The target is an HTH marR-type domain-containing protein from Methanomicrobiaceae, or possibly one domain of it: MAINIFLIHIHEEMAEAIPKHLLEKLSKLYNKTNGNSFTHEEAQEILGITKSYAGRVLPELVKAGWIKSKREKSDGRRKIYYFNDLCEIINEIGKC

The starting design is a minibinder of 87 residues: SNEEEKIQKELDLLYILFQELLALFAEYLKAKAKAKSSSSSAKKARRLKRAIKRIARLIIKIADKHDSDEAKFIKMIAKRILKYLDQ

Predicted structure:
Amino acid sequence: MAINIFLIHIHEEMAEAIPKHLLEKLSKLYNKTNGNSFTHEEAQEILGITKSYAGRVLPELVKAGWIKSKREKSDGRRKIYYFNDLCEIINEIGKC
Amino acid sequence: SNEEEKIQKELDLLYILFQELLALFAEYLKAKAKAKSSSSSAKKARRLKRAIKRIARLIIKIADKHDSDEAKFIKMIAKRILKYLDQ
């Protein structure tokens, strides 16, 4: 298990964990919310993007397993986003 | 311009190392789950744990030199993985 094996592994499998542009957005969301839950509107403000564009980004982060969404019980039209814990994230990456 | 190029190379390396860290940790969790029923899985888990700790420490060293949101986030994940492995 030499270092060369790890470098080969990196080259062969790098594309699937998280695209760079999504990592940029995810990291900004996490830092600005301090890891707390956030709304669609808060994501728009934090990322400086339109409602429409946030509607594409946030589902991609959900699909990648980094965040999850739940509809607020008092208002079913509003979603609240939560960051997944480490094991939840890694289980989704491992399914690739 | 040379300083800017050096910074970008380090951030590119950080991204590459982060992707490898996540892939190795996923493999570690799979091997760990089988370790009680498979000696080869237990051996693989120990090898993966060592490799993951080396990469996580390198990530933290590189990330400490940068203030970007990505560097802070990647460092935080690497630290959480190290904490998990030391339990």

The site is largely helical, with a hydrophobic surface formed by target L23, L26, W66, L86, I90 and I93. Binder helix 1 covers much of it with F18, L22, F25 and L29, while its Y15 and Q19 hydrogen-bond to the backbone around target loop residue I18 and its D12 forms a salt bridge with target K20. Binder helix 3 lays D69, E70, F73 and I74 along the target helix that carries L23, E24, S27 and N31.

Structures and outcomes alike come from comparing computed models, and none has been measured. Each variant changes the binder of the parent, meaning the best design so far.

With D69Y and Y84F, the first variant scores about level with the parent. Binder D69 lies against target S27 and K28 and hydrogen-bonds to N31. The tyrosine rests on those same residues and bonds to target K32 instead, which may be an even trade. Binder position 84 only grazes target C87 with either ring. Neither change is kept.

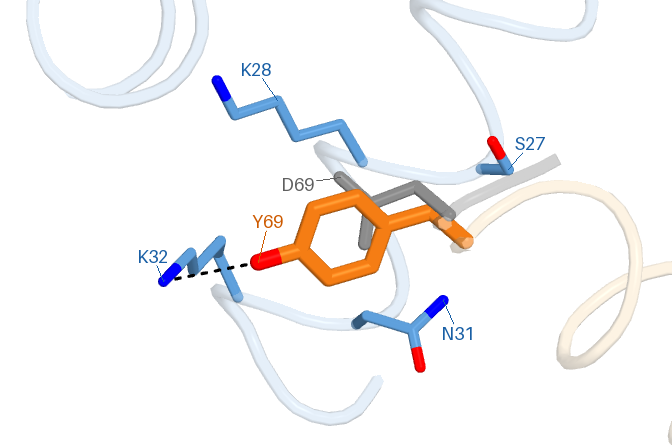
D69Y beside target S27, K28, N31 and K32, with the old side chain gray, the new one orange and target residues blue. The close-ups each come from a single predicted structure, whose polar contacts are dashed; some don't hold up in repeat predictions, and the text doesn't count them.

Q19F and E20T together lower the predicted affinity. The phenylalanine meets target A17, I18 and L23 but cannot make the glutamine's hydrogen bond to the I18 backbone, and binder I74 loses touch with target L23. The threonine finds a new contact with target L7. A bulky ring may fit poorly beside the loop, though the effects of the changes cannot be separated.

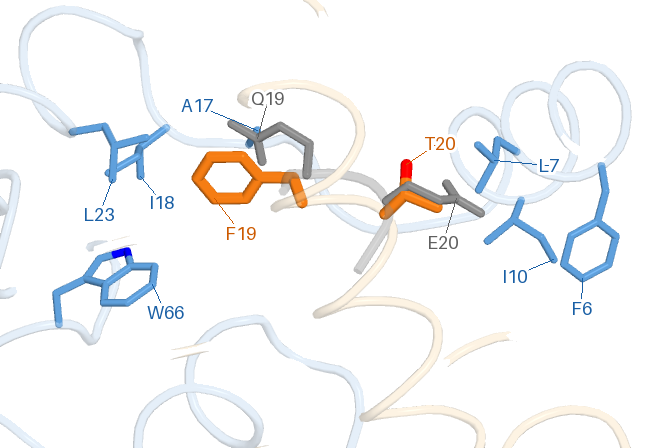
Q19F and E20T with target F6, L7, I10, A17, I18, L23 and W66.

The variant carrying Y15Q and I81F scores below the parent. Glutamine at 15 still reaches target L23, but gives up the tyrosine's packing against K20 and its bonds to the I18 and K20 backbone. Binder F81 extends to target I90, while binder L22 and F25 lose their contacts with target I90 and L86, respectively. The larger side chain may simply displace its neighbors.

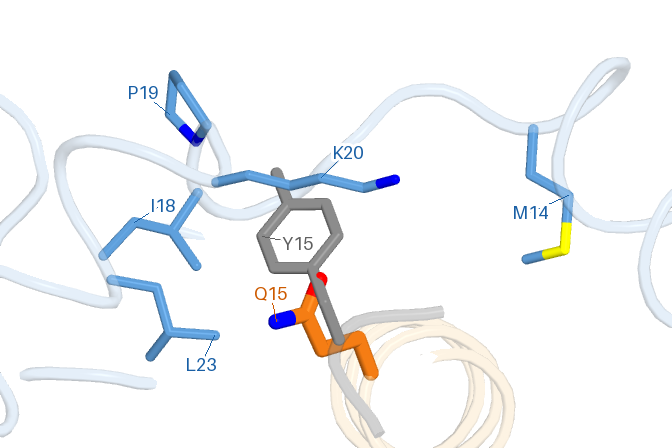
Y15Q near target M14, I18, P19, K20 and L23.

Combining L24M with I77Y is predicted to destabilize the complex. The methionine loses the leucine's contact with target F6. Binder I77 hardly reaches target L86, whereas the tyrosine lies against W66, L86 and I89, and binder Y15 gains target P19. These additions bring no net benefit, perhaps because the ring crowds the site or because the loss at 24 outweighs them.

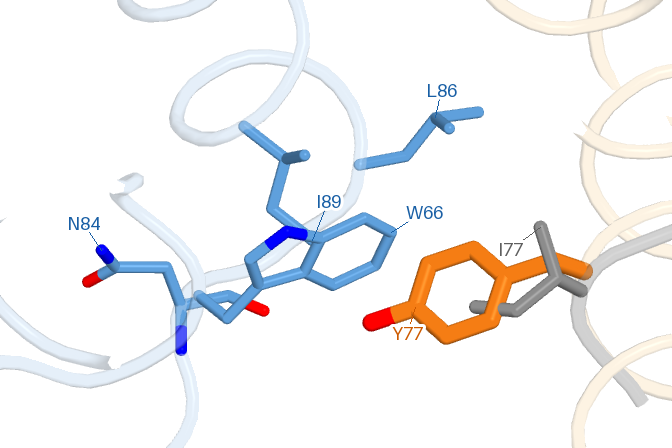
I77Y among target W66, N84, L86 and I89.

When Y15R accompanies Q19M, predicted affinity falls. The arginine stays against target K20 and L23 and the methionine touches I18, but neither hydrogen-bonds to the target backbone, and binder I74 parts from target L23. Placing a positive charge beside target K20 may add to the cost.

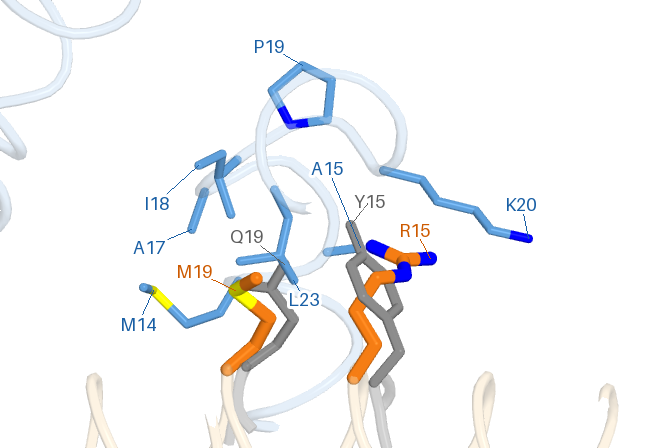
Y15R and Q19M with target M14, A15, A17, I18, P19, K20 and L23.

L24M paired with D69G also scores below the parent. Again the methionine leaves target F6. Glycine preserves the backbone hydrogen bond to target N31, but has no side chain to bond with that residue or cover S27 and K28. Either loss could be responsible, and a new contact between binder K30 and target G94 does not compensate. The starting design remains the parent.

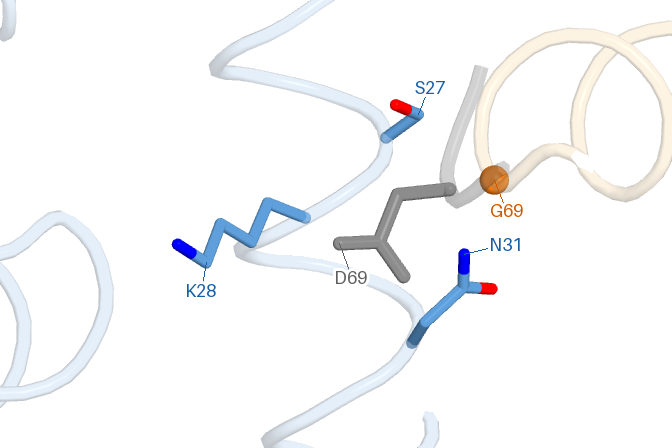
D69G beside target S27, K28 and N31.

With A23I and E70L, predicted affinity rises. Binder E70 holds its negative charge close to that of target E24. Leucine removes this pairing, stays against E24 and also reaches target L23. Elsewhere, binder Y15 gains target P19, and binder K30 meets target G94 and bonds to its backbone. Relief of repulsion is a plausible cause, although binder I23, which has no steady target contact, could help indirectly. This variant becomes the parent.

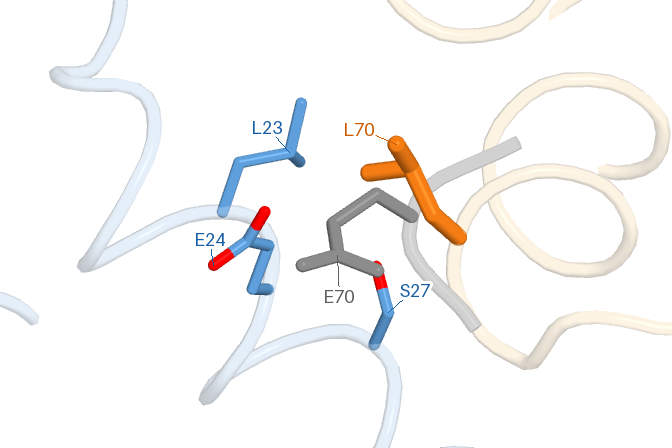
E70L with target L23, E24 and S27.

Y15D and E20Y are together predicted to destabilize the complex. The aspartate surrenders the backbone bonds and the packing against target P19, K20 and L23, and sits near the like charge of target E16. Binder I74 also loses target L23. These costs appear to outweigh the new contacts of binder Y20 with target L7 and I10.

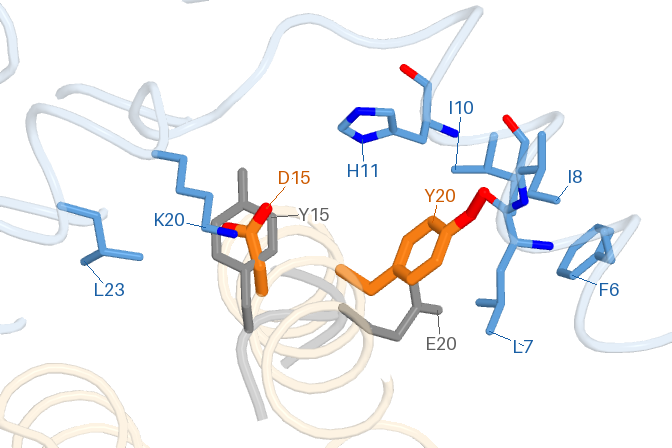
Y15D and E20Y with target F6, L7, I8, I10, H11, K20 and L23.

F25Y with E27R leaves predicted affinity essentially unchanged. The tyrosine covers target L86 and I90 as the phenylalanine does, which suggests that the hydroxyl is tolerated without adding much. The arginine only brushes target M14. The parent stays as it is.

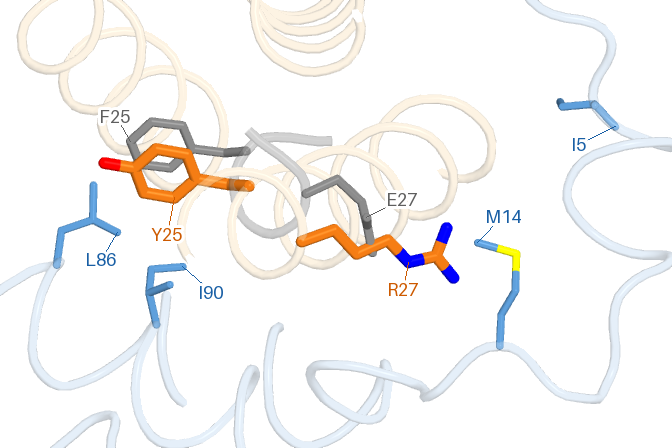
F25Y and E27R near target I5, M14, L86 and I90.

A variant with Q19I and F25Y scores about the same as the parent and is not kept. The isoleucine exchanges the bond to the target I18 backbone for contact with M14, and binder Y25 now touches target I90 but not L86. Binder L22 and K30 also separate from target A17 and G94, respectively. The contacts do not explain why these losses cost so little, but the hydrogen bond at 19 seems dispensable in this setting.

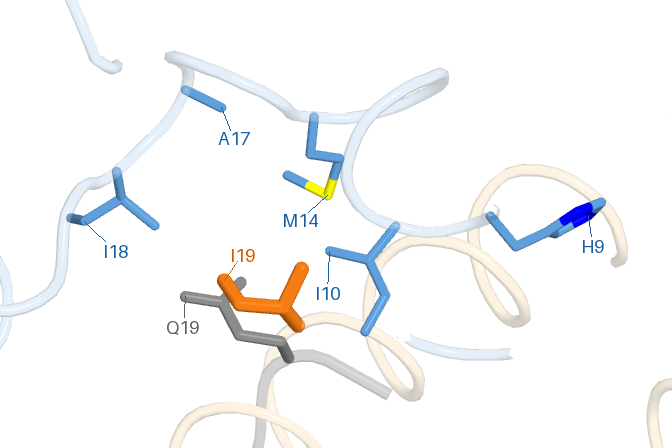
Q19I among target H9, I10, M14, A17 and I18.

With I74L and I81P, predicted affinity falls sharply. The binder shifts on the target: its residue 74 leaves target L23, and its residue 81 moves from target L86 to I90. Binder I77 picks up target L86, but binder L22 and F25 lose target I93 and L86, and binder K30 loses its bond to target G94. Proline lacks the amide hydrogen that a helix needs, so distortion of helix 3 is a likely cause, though I74L may contribute.

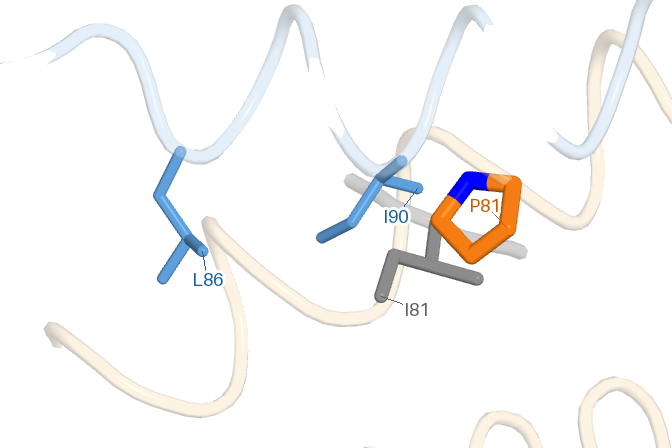
I81P beside target L86 and I90.

Q19N and K30R together make little difference to predicted affinity. The shorter amide hydrogen-bonds to the backbone of target A17 as well as I18. The arginine loses the lysine's bond to target G94 and scarcely touches it. A gain and a loss may be cancelling, and the parent is retained.

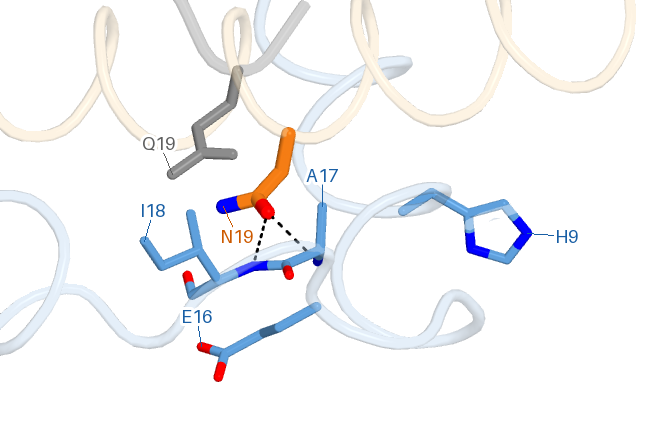
Q19N with target H9, E16, A17 and I18.

The combination of L70Y and K72E scores on a par with the parent. Tyrosine lies against target L23 and E24 as leucine does, so either uncharged side chain seems to serve. Binder position 72 only skims target N31 with either charge, while binder D69 trades contact with target S27 for a salt bridge to K32. Neither change is carried forward.

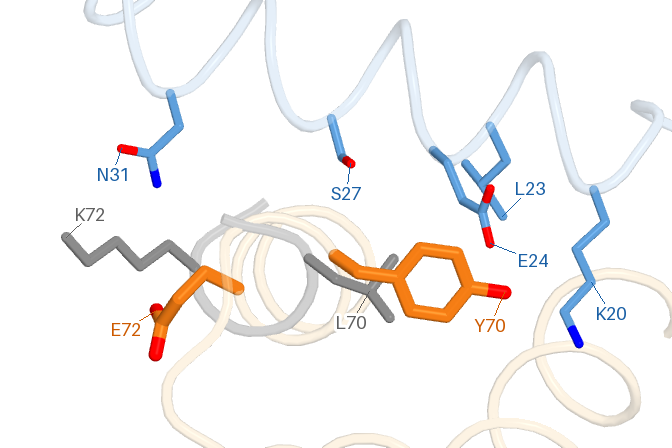
L70Y and K72E with target K20, L23, E24, S27 and N31.

The variant with E20Q and F73Q scores far below the parent. No reliable arrangement of the complex emerges, so its contacts cannot be described. In the parent, binder E20 has no steady partner on the target, whereas F73 sits among target L23, L26, S27, Y30 and W66. Replacing that ring with a polar amide probably removes a central hydrophobic anchor, although the change is not tested alone.

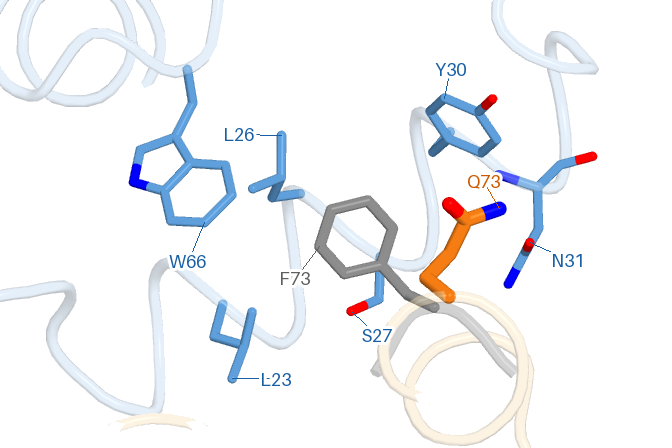
F73Q laid onto the parent's pose, with target L23, L26, S27, Y30, N31 and W66.

Y15V and Q19N are together predicted to stabilize the complex. Valine gives up the tyrosine's backbone bonds and its contact with target P19, but keeps a nonpolar surface against K20 and L23. Asparagine touches target E16 and bonds to the backbone of A17 and I18. Since Q19N brings no net gain alongside K30R, its setting may matter: a compact neighbor could let it settle against the loop. Both changes enter the parent.

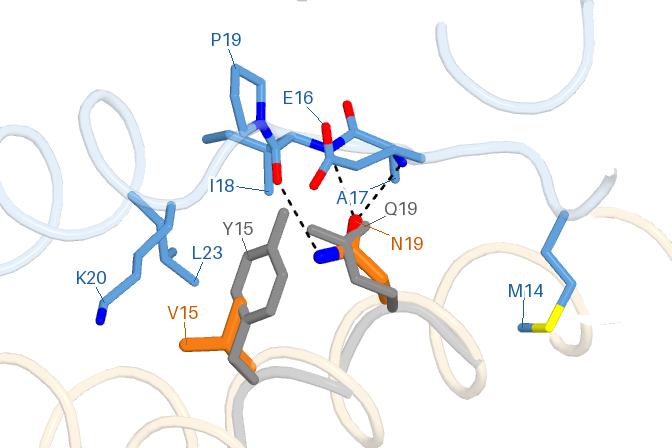
Y15V and Q19N with target M14, E16, A17, I18, P19, K20 and L23.

Predicted affinity falls when N19D is combined with E20D. Binder D19 bonds to target H11 instead of the A17 and I18 backbone, and binder position 20 loses its faint contact with target M14. Aspartate lacks the amide's hydrogen-bond donor, and its charge may be unwelcome near target E16.

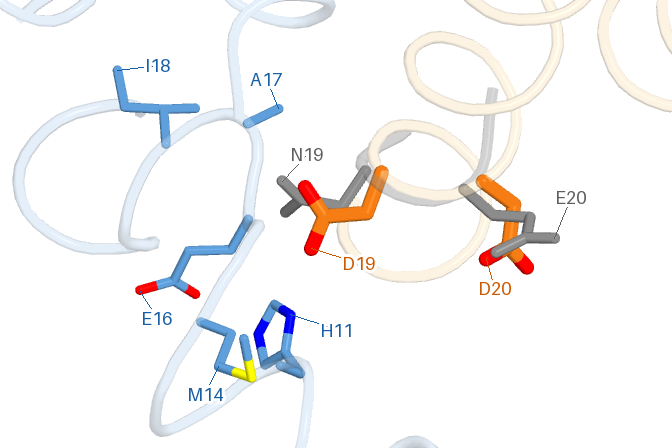
N19D and E20D near target H11, M14, E16, A17 and I18.

With E20R and I77M, the variant scores above the parent and replaces it. The arginine has no steady target contact. The methionine lightly touches target W66 and I89 in addition to L86, and binder Y84 now rests against target C87. A flexible chain may fit here better than the earlier tyrosine, but such modest contacts do not settle which change helps.

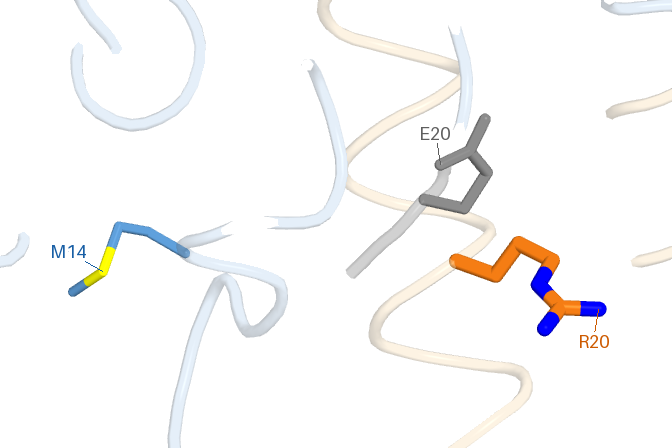
E20R with target M14.

This last variant is the best overall. It carries Y15V, Q19N, E20R, A23I, E70L and I77M, has a confidently predicted interface and scores far above the starting design.

Its sequence is: SNEEEKIQKELDLLVILFNRLLILFAEYLKAKAKAKSSSSSAKKARRLKRAIKRIARLIIKIADKHDSDLAKFIKMMAKRILKYLDQ

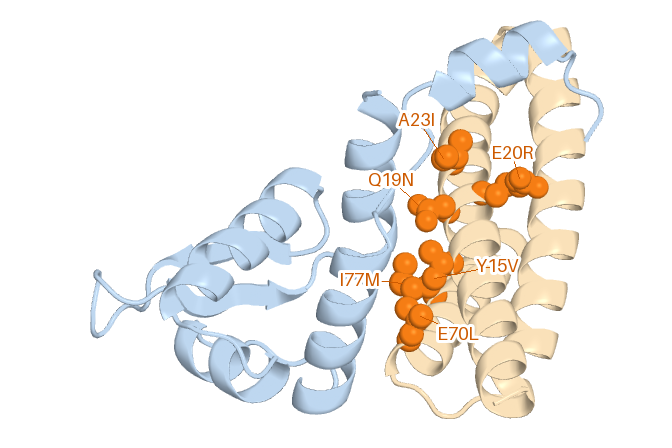
The whole final complex, with the target pale blue, the binder pale orange and side chains that differ from the start as orange spheres.

Against this target, the predictions favor a hydrophobic face built on intact helices. Binder F73 appears to anchor it beside target L23, Y30 and W66, while binder F18, L22, F25, L29, I74 and I81 cover the surrounding nonpolar surface. At the target loop, the favored pairing is a compact nonpolar side chain at binder position 15 and a short neutral amide at 19. Binder position 70 suits an uncharged residue such as leucine or tyrosine, and 77 accommodates methionine. Around the edge, binder D12, K30, D69 and R80 supply polar links to target K20, G94, N31 and Y30, respectively.

Because the changes come in pairs, the cautions are inferences. The predictions weigh most heavily against losing the ring at binder position 73 and placing proline in helix 3. They also disfavor acidic side chains near target E16 or E24 and, in the binder, glutamine or a charged residue at 15, phenylalanine or methionine at 19, methionine at 24, glycine at 69, and bulky rings at 77 or 81.